The surface this antibody covers on trehalose synthase from Klebsiella pneumoniae is a stretch of strands bordered by loops, where aromatic and aliphatic side chains mingle with polar and charged ones. All structures and outcomes here are computed, and none has been tested in the laboratory.

The target sequence is MFGRGDFEVLEVKNPSVFAFVRSSAEEVVLVVNNLSRFSQPAALELGRFAGKVPIELVGRVPFPSIETQPYPLALGPHGFYWFRLEESA

The starting antibody Fv is VH: EVQLVESGGGLVQPGGSLRLSCAASGFTSSFIDAHWVRQAPGQGLEWVAYIGTLIGSTSYADSVKGRFTISADTSKNTAYLQMNSLRAEDTAVYYCARNRFYRGPGGVYGSPGYWGQGTLVTVSS VL: DIQMTQSPSSLSASVGDRVTITCRASQSSSISVAWYQQKPGKAPKLLIYSTDILLSGVPSRFSGSRSGTDFTLTISSLQPEDFATYYCQQSAYFFSPATFGQGTKVEIK

Predicted starting complex, target first:
């Protein structure tokens, strides 16, 4: 369903980090990319998704629940995360 | 059995055009990205182009920018390479490839892990 | 962009020999490397990803390692089916080109 969903680039203070959200009626996908050859931190403004759990899609691994404060991630060189945002159980 | 099958190669004059296709079958996961990688006779591998399907992102080797266009049709599980203004140095076997993804420190990473058999493009007078 | 300089460009070896191929990254940034085997007329075949992890089905005589900016593919005891050309490649990532070394041809002595 990605070809028909809304698309939004997230503002991130770290200029080496490119993040976006694709939303549809069925799912919300968050992608966070480190465009740098060095490890980079990111703090994402995800408060509108508070209460949702990012599920990392390659490994199917849950990450800490989203809250209203900036969401911290550390990314390795050229690393990225690909999440589905799911309701908590 | 995952398969990638390239087609559309052939003999073309300098300045001409060709369109390559890369059809995939046997994948259980979504069509996320594709590469084109070429190999001139007796030479090593040269990356040519990348497409990511999530946002339609593309990147190209400097040697082909402005002349080649990568595209994808996710409904047909197929990637394409439109090659215009062809030159003799574009003569090569063209492979399509898809990344295998793995989790590493600080994120997900990928390397081309699924490859087609290649299609030959010959640019000659 | 990081360049991958592969050495040697070719080598001759006998069955049973220990073979070592090196790929040097042009910069000291953290990266990982994949290794490929290619036989004449065939597509490249992924052997090792993430510097040192063997793909399922790859014989244990293959191994990968890293020291600083130097990445190494080792074949502990060369077999007849291992005569091929080997490439290193900086691990691909979203939006980035996949950079290959120039290749190392392993030939029968």
């Amino acid at each position: 369903m990605f070809g028909r969903g809304d698309f939004e680039v997230l503002e991130v203070k770290n200029p080496s980090v490119f993040a976006f959200v694709r939303s549809s009626a069925e799912e919300v996908v968050l992608v966070v990319n480190n465009l740098s050859r060095f490890s980079q931190p990111a703090a994402l403004e995800l408060g509108r998704f508070a209460g949702k759990v990012p599920i990392e899609l390659v490994g199917r691994v849950p990450f800490p629940s989203i809250e209203t404060q900036p969401y911290p991630l550390a990314l390795g060189p050229h690393g990225f995360y690909w999440f589905r945002l799911e309701e908590s159980a | 059995e995952v398969q990638l099958v390239e087609s559309g190669g052939g003999l073309v004059q300098p300045g001409g055009s060709l369109r390559l296709s890369c059809a995939a079958s046997g994948f259980t996961s979504s069509f996320i990205d594709a590469h084109w990688v070429r190999q001139a006779p007796g030479q090593g591998l040269e990356w040519v182009a990348y497409i990511g399907t999530l946002i339609g992102s593309t990147s190209y080797a400097d040697s082909v920018k402005g002349r080649f266009t990568i595209s994808a049709d996710t409904s047909k599980n197929t990637a394409y390479l439109q090659m215009n203004s062809l030159r003799a140095e574009d003569t090569a076997v063209y492979y399509c490839a898809r990344n295998r993804f793995y989790r590493g420190p600080g994120g997900v990473y990928g390397s081309p892990g699924y490859w087609g058999q290649g299609t030959l493009v010959t640019v000659s007078s | 962009d990081i360049q991958m300089t592969q050495s040697p460009s070719s080598l001759s070896a006998s069955v049973g020999d220990r073979v070592t191929i090196t790929c040097r990254a042009s910069q000291s940034s953290s990266i990982s490397v994949a290794w490929y085997q290619q036989k004449p007329g065939k597509a490249p075949k992924l052997l090792i990803y993430s510097t040192d992890i063997l793909l399922s089905g790859v014989p244990s005589r293959f191994s990968g390692s890293r020291s600083g900016t130097d990445f190494t593919l080792t074949i502990s005891s060369l077999q007849p089916e291992d005569f091929a050309t080997y490439y290193c490649q900086q691990s691909a990532y979203f939006f980035s080109p996949a950079t290959f070394g120039q290749g190392t041809k392993v030939e029968i002595k």

Residues are numbered sequentially along each chain, without an antibody numbering scheme. The starting design is the first running best, and it has no reliable pose, so its residues have no known contacts.

What does heavy G106S in CDR-H3 do alongside light Y93Q in CDR-L3? The design is predicted to bind worse. Its placement remains uncertain, so contacts offer no explanation.

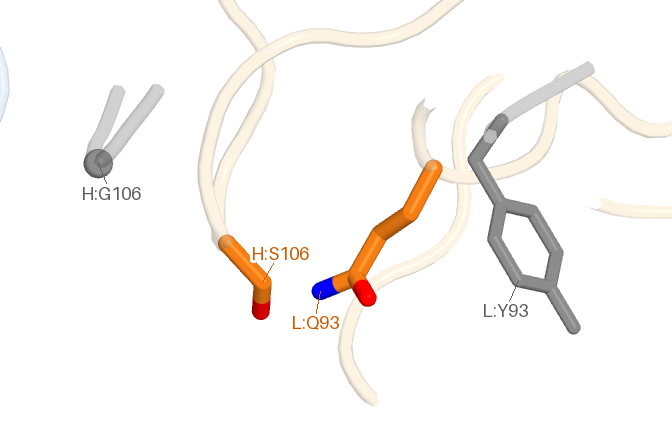
Heavy G106S and light Y93Q, with old side chains gray and new ones orange; target residues, blue in the close-ups, are too distant to appear here. The close-ups each come from a single predicted structure, whose polar contacts are dashed; the discussion ignores those that don't recur across predictions.

What about heavy G106Y+G107R with light F95G, adding bulk to CDR-H3 and removing a ring from CDR-L3? This is predicted to impair binding, and again no dependable pose emerges.

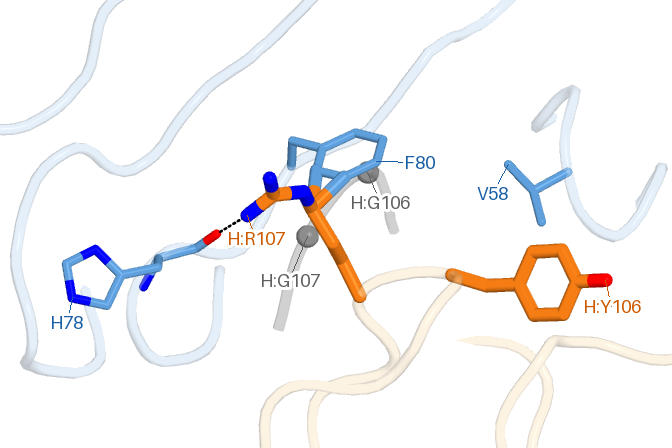
Heavy G106Y+G107R near target V58, H78 and F80.

How do heavy Y109Q and light Y93G fare, taking a tyrosine from each chain's third loop? The pair is predicted to weaken binding, with the antibody's position still unresolved.

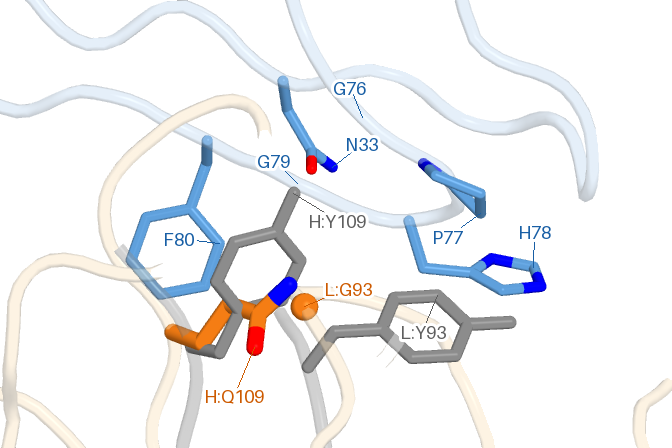
Heavy Y109Q and light Y93G near target N33, H78 and F80.

Suppose heavy L54F+G106K joins light Y93R, bringing a ring to CDR-H2 and two positive charges to the third loops? The design is predicted to bind more weakly. There are no trustworthy contacts to say why.

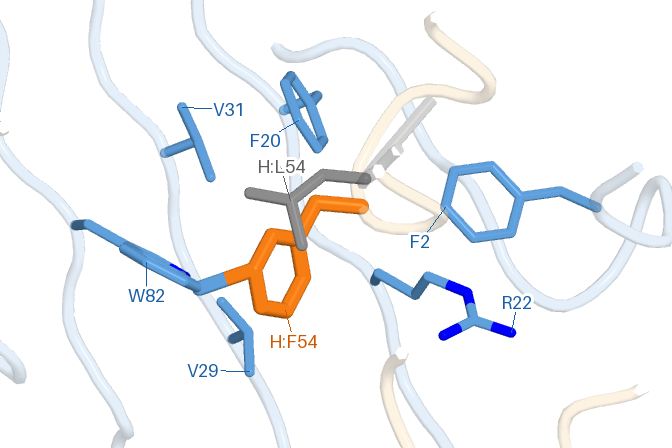
Heavy L54F near target F20, R22, V29, V31 and W82.

What follows from heavy G107S with light Y93M, a small polar side chain and a flexible nonpolar one? The design is predicted to bind worse and finds no settled pose.

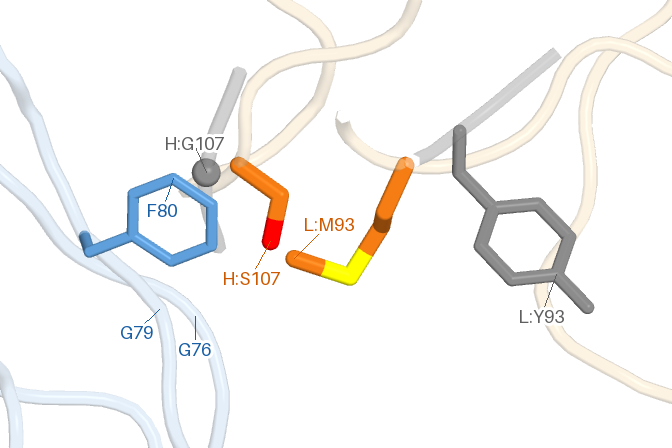
Heavy G107S and light Y93M near target G76, G79 and F80.

What happens with heavy S29Y+V108Y, which puts tyrosines in CDR-H1 and CDR-H3? The modelled interface improves greatly, and this becomes the running best. A defined pose appears, with heavy Y29 against target V58. Heavy Y108 lies against target E56, V58 and F80, hydrogen bonds to E56 and the backbone of G59, and pairs its own backbone with that of F80. Tyrosine plausibly suits this mixed patch because its ring covers nonpolar surface while its hydroxyl reaches polar partners. The two changes arrive together, so neither can take sole credit.

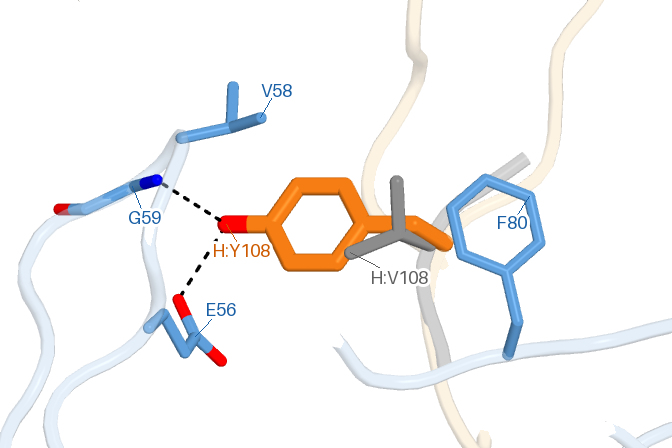
Heavy V108Y with target E56, V58, G59 and F80.

Building on those two changes, what does heavy T53Y do in CDR-H2, where the threonine only grazes target R22? It is predicted to weaken binding sharply. The tyrosine reaches target M1, but heavy T28 loses its backbone hydrogen bond to target R60. The larger ring may nudge the antibody out of position.

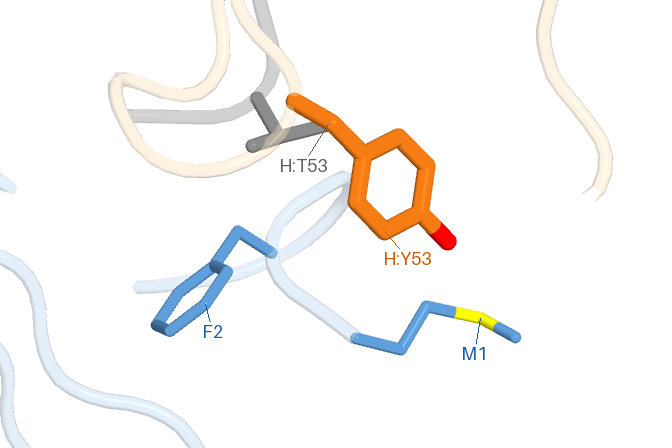
Heavy T53Y with target M1 and F2.

How does heavy Y108L fare with light S30M+F95I? Heavy Y108 holds the network around target E56 and F80, light S30 in CDR-L1 brushes target L35 and H78, and light F95 rests on target W82. The design is predicted to bind far worse, and the pose becomes unreliable. Leucine cannot make the tyrosine's side-chain hydrogen bonds, though the light changes may also contribute.

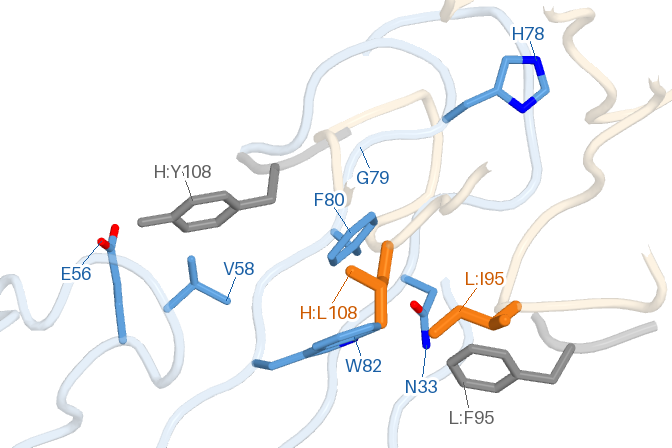
Heavy Y108L and light F95I near target E56, V58, F80 and W82.

And heavy F101N with light S32L+Y93N? Heavy F101 in CDR-H3 sits against target V58, F80 and W82, light S32 in CDR-L1 meets target H78, and light Y93 skims target L35. The modelled interface deteriorates severely, leaving no clear pose. A small amide is probably a poor substitute for F101 among nonpolar neighbours, but that change is not tested alone.

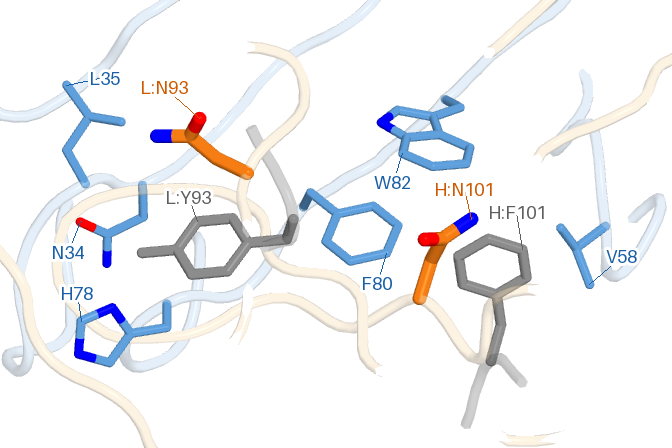
Heavy F101N and light Y93N near target L35, V58, F80 and W82.

What comes of heavy F31Y in CDR-H1 with light S32Y+A92E in CDR-L1 and CDR-L3? Of the old residues, only light S32 has a steady contact, with target H78. The combination is predicted to improve binding and is carried forward. Heavy Y31 hydrogen bonds to target E27 and lies against E27, V29 and L57. Light Y32 keeps the H78 contact, while light E92 just reaches target L35 and H78. Elsewhere, heavy Y29, heavy L54 and light F95 gain contacts with target W82, R22 and F18 respectively, and heavy F101 loses target V58. The new hydroxyl on heavy Y31 is a plausible contributor, though the gain belongs to the set.

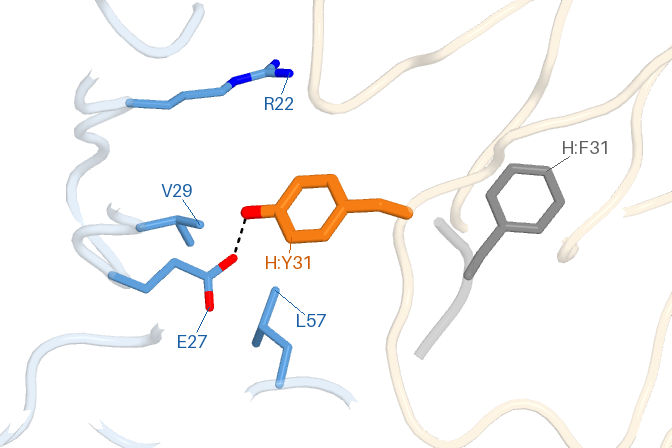
Heavy F31Y with target R22, E27, V29 and L57.

What does light F94Y do in CDR-L3, where phenylalanine rests on target F80 and W82? The design is predicted to bind more tightly and becomes the running best. The ring keeps both contacts and now hydrogen bonds to target N33 and W82, while heavy Y108 gains contact with target Y81. This lone change adds only a hydroxyl, which probably helps by meeting polar partners without sacrificing packing.

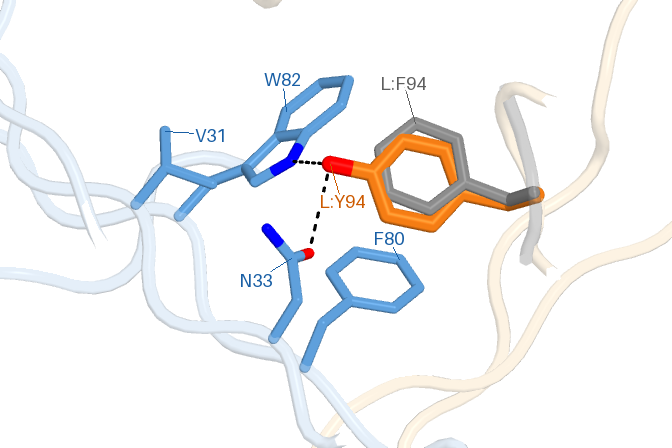
Light F94Y with target V31, N33, F80 and W82.

Now consider CDR-H3: what is the effect of heavy G106F+G107S+Y108K? The glycines hydrogen bond through their backbones to target G76 and Y81 respectively, next to the Y108 network. The changes are predicted to impair binding heavily, and no firm pose survives. Side chains on the glycines may distort the loop, and lysine lacks the ring, even though its charge could complement target E56.

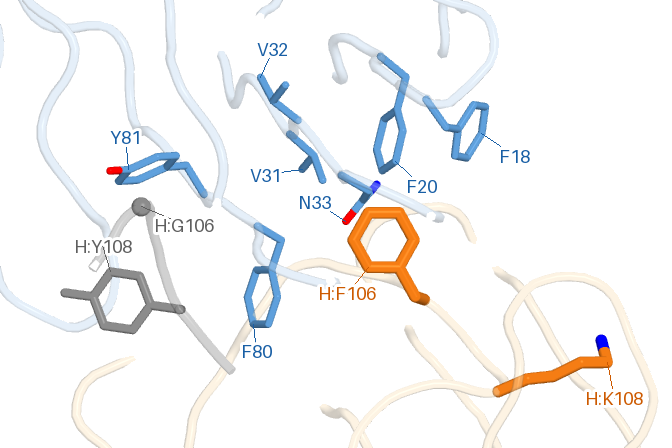
Heavy G106F+Y108K near target F18, F20, F80 and Y81.

How about heavy F101E with light Y32I+Y94E? Heavy F101 and light Y94 both cover target F80 and W82, Y94 also supplies its two hydrogen bonds, and light Y32 touches target H78. The design is predicted to bind much more weakly, with no credible placement. Putting two carboxylates against an aromatic patch is likely costly, since they must give up water without finding a complementary charge.

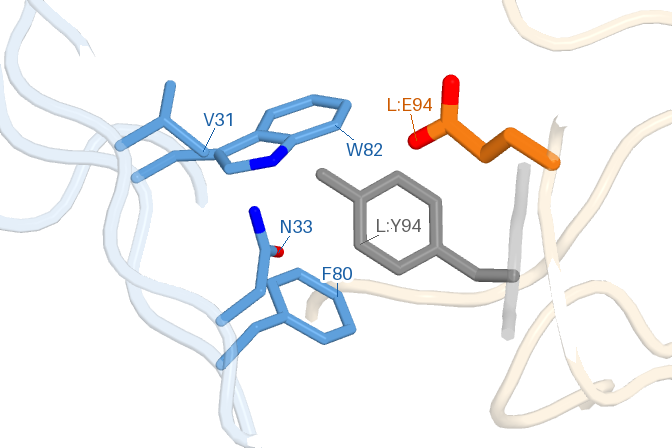
Light Y94E near target V31, N33, F80 and W82.

What does heavy Y29V+Y108R+Y109S yield? Besides the Y108 network, this involves heavy Y29 on target V58 and W82, and heavy Y109 along target G76, H78 and G79. The modelled interface deteriorates markedly, and the pose is lost. Removing three rings probably strips away too much packing for arginine's charge to compensate.

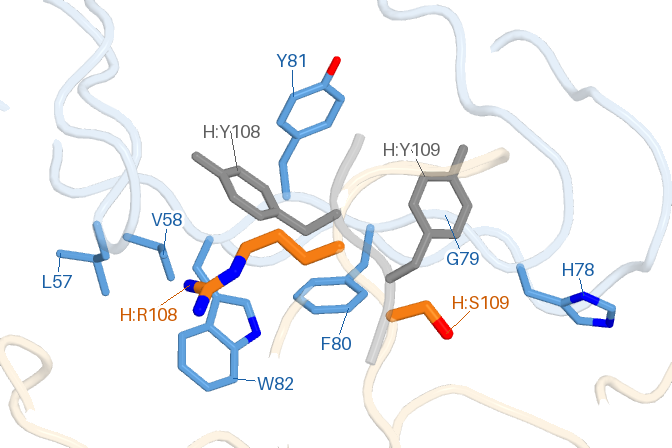
Heavy Y108R+Y109S near target V58, H78, G79 and F80.

Where does heavy T28D+Y31F+Y108V lead? Heavy T28 in CDR-H1 lightly touches target L57, V58 and R60, while the tyrosines hydrogen bond to target E27 and E56 respectively. The design is predicted to bind far worse and has no dependable pose. Restoring the two starting residues removes both hydroxyls and one ring, a likely cost, although the aspartate's role cannot be separated.

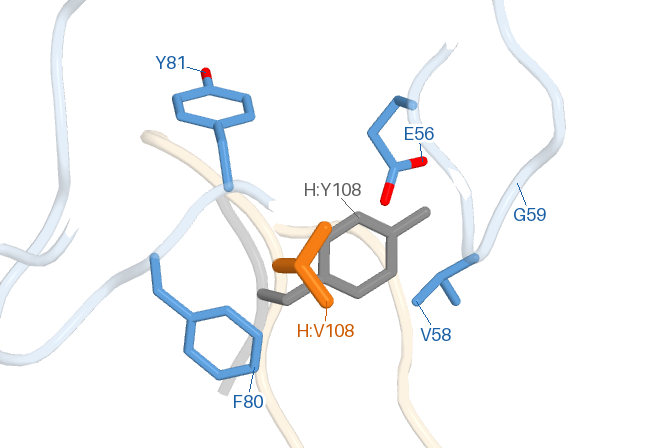
Heavy Y108V near target E56, V58, G59, F80 and Y81.

What about heavy G56E in CDR-H2, where glycine makes only faint contact with target R22? Predicted binding is essentially unchanged, so the running best stays. The glutamate forms salt bridges with target R4 and R22 and leans on F7 and R22, but also approaches the negative target D6. That repulsion and the cost of shedding water may cancel the attraction.

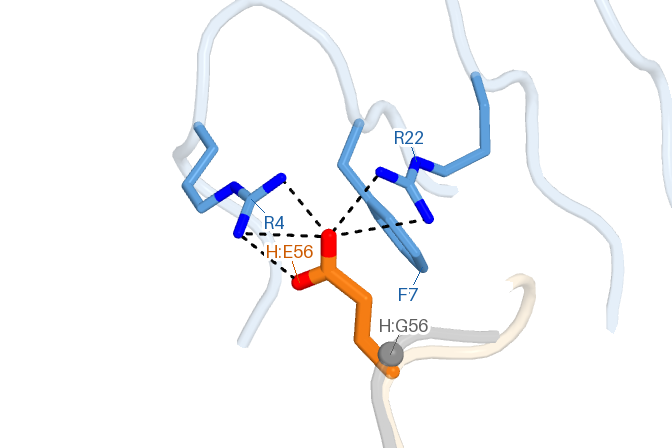
Heavy G56E with target R4, F7 and R22.

How does heavy L54Y+I55E fare with light Y93V? In CDR-H2, heavy L54 nestles against target R22, V29, V31 and W82, with a backbone hydrogen bond to R22, and heavy I55 meets target F18 and F20. Light Y93 lies on target L35. The changes are predicted to weaken binding greatly, leaving the pose uncertain. Tyrosine may crowd the leucine's site and glutamate seems ill suited to two phenylalanines, but no single change can be blamed.

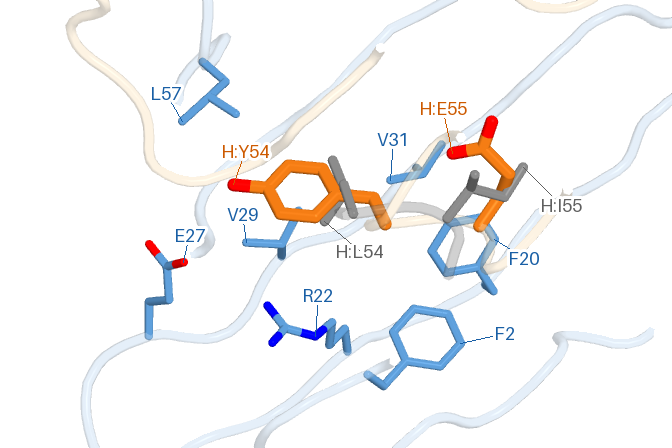
Heavy L54Y+I55E near target F20, R22, V29 and V31.

The best design overall carries heavy S29Y+F31Y+V108Y and light S32Y+A92E+F94Y. It has a confidently modelled interface and is predicted to bind far better than the start.

Its sequence is VH: EVQLVESGGGLVQPGGSLRLSCAASGFTYSYIDAHWVRQAPGQGLEWVAYIGTLIGSTSYADSVKGRFTISADTSKNTAYLQMNSLRAEDTAVYYCARNRFYRGPGGYYGSPGYWGQGTLVTVSS VL: DIQMTQSPSSLSASVGDRVTITCRASQSSSIYVAWYQQKPGKAPKLLIYSTDILLSGVPSRFSGSRSGTDFTLTISSLQPEDFATYYCQQSEYYFSPATFGQGTKVEIK

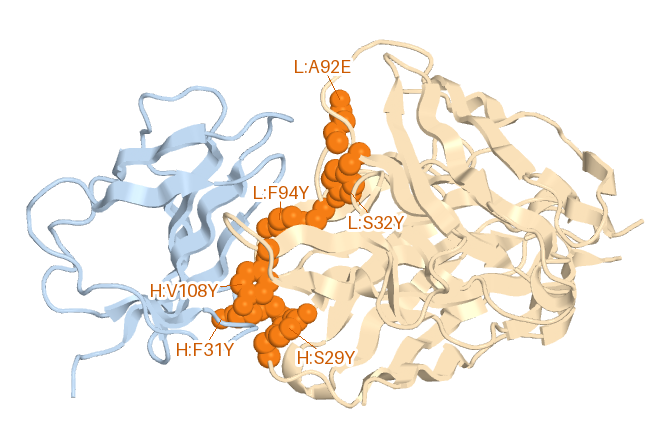
The whole final complex, with the target pale blue, the antibody pale orange and the side chains that differ from the start as orange spheres.

Against this target, the predictions favor covering the nonpolar patch at V58, F80 and W82 with rings, here heavy Y29, F101 and Y108 and light Y94. They favor tyrosine where a polar partner borders that packing: heavy Y108 at target E56, heavy Y31 at target E27 and, best established by a lone change, light Y94 at target N33 and W82.

Around this core, the favored design keeps aliphatic heavy L54 and I55 on the nonpolar strand surface, and glycines at heavy 106 and 107 for backbone hydrogen bonds. Heavy Y109 and light Y32 flank target H78, light Y93 and F95 cover target L35, and heavy R103 forms a salt bridge with target E56.

The predictions argue against a bulky ring at heavy 53 and show no benefit from the extra salt bridges at heavy 56. With less certainty, because those changes come in groups, they also argue against replacing the core rings with smaller or charged side chains, or placing carboxylates on the target's aromatic surface.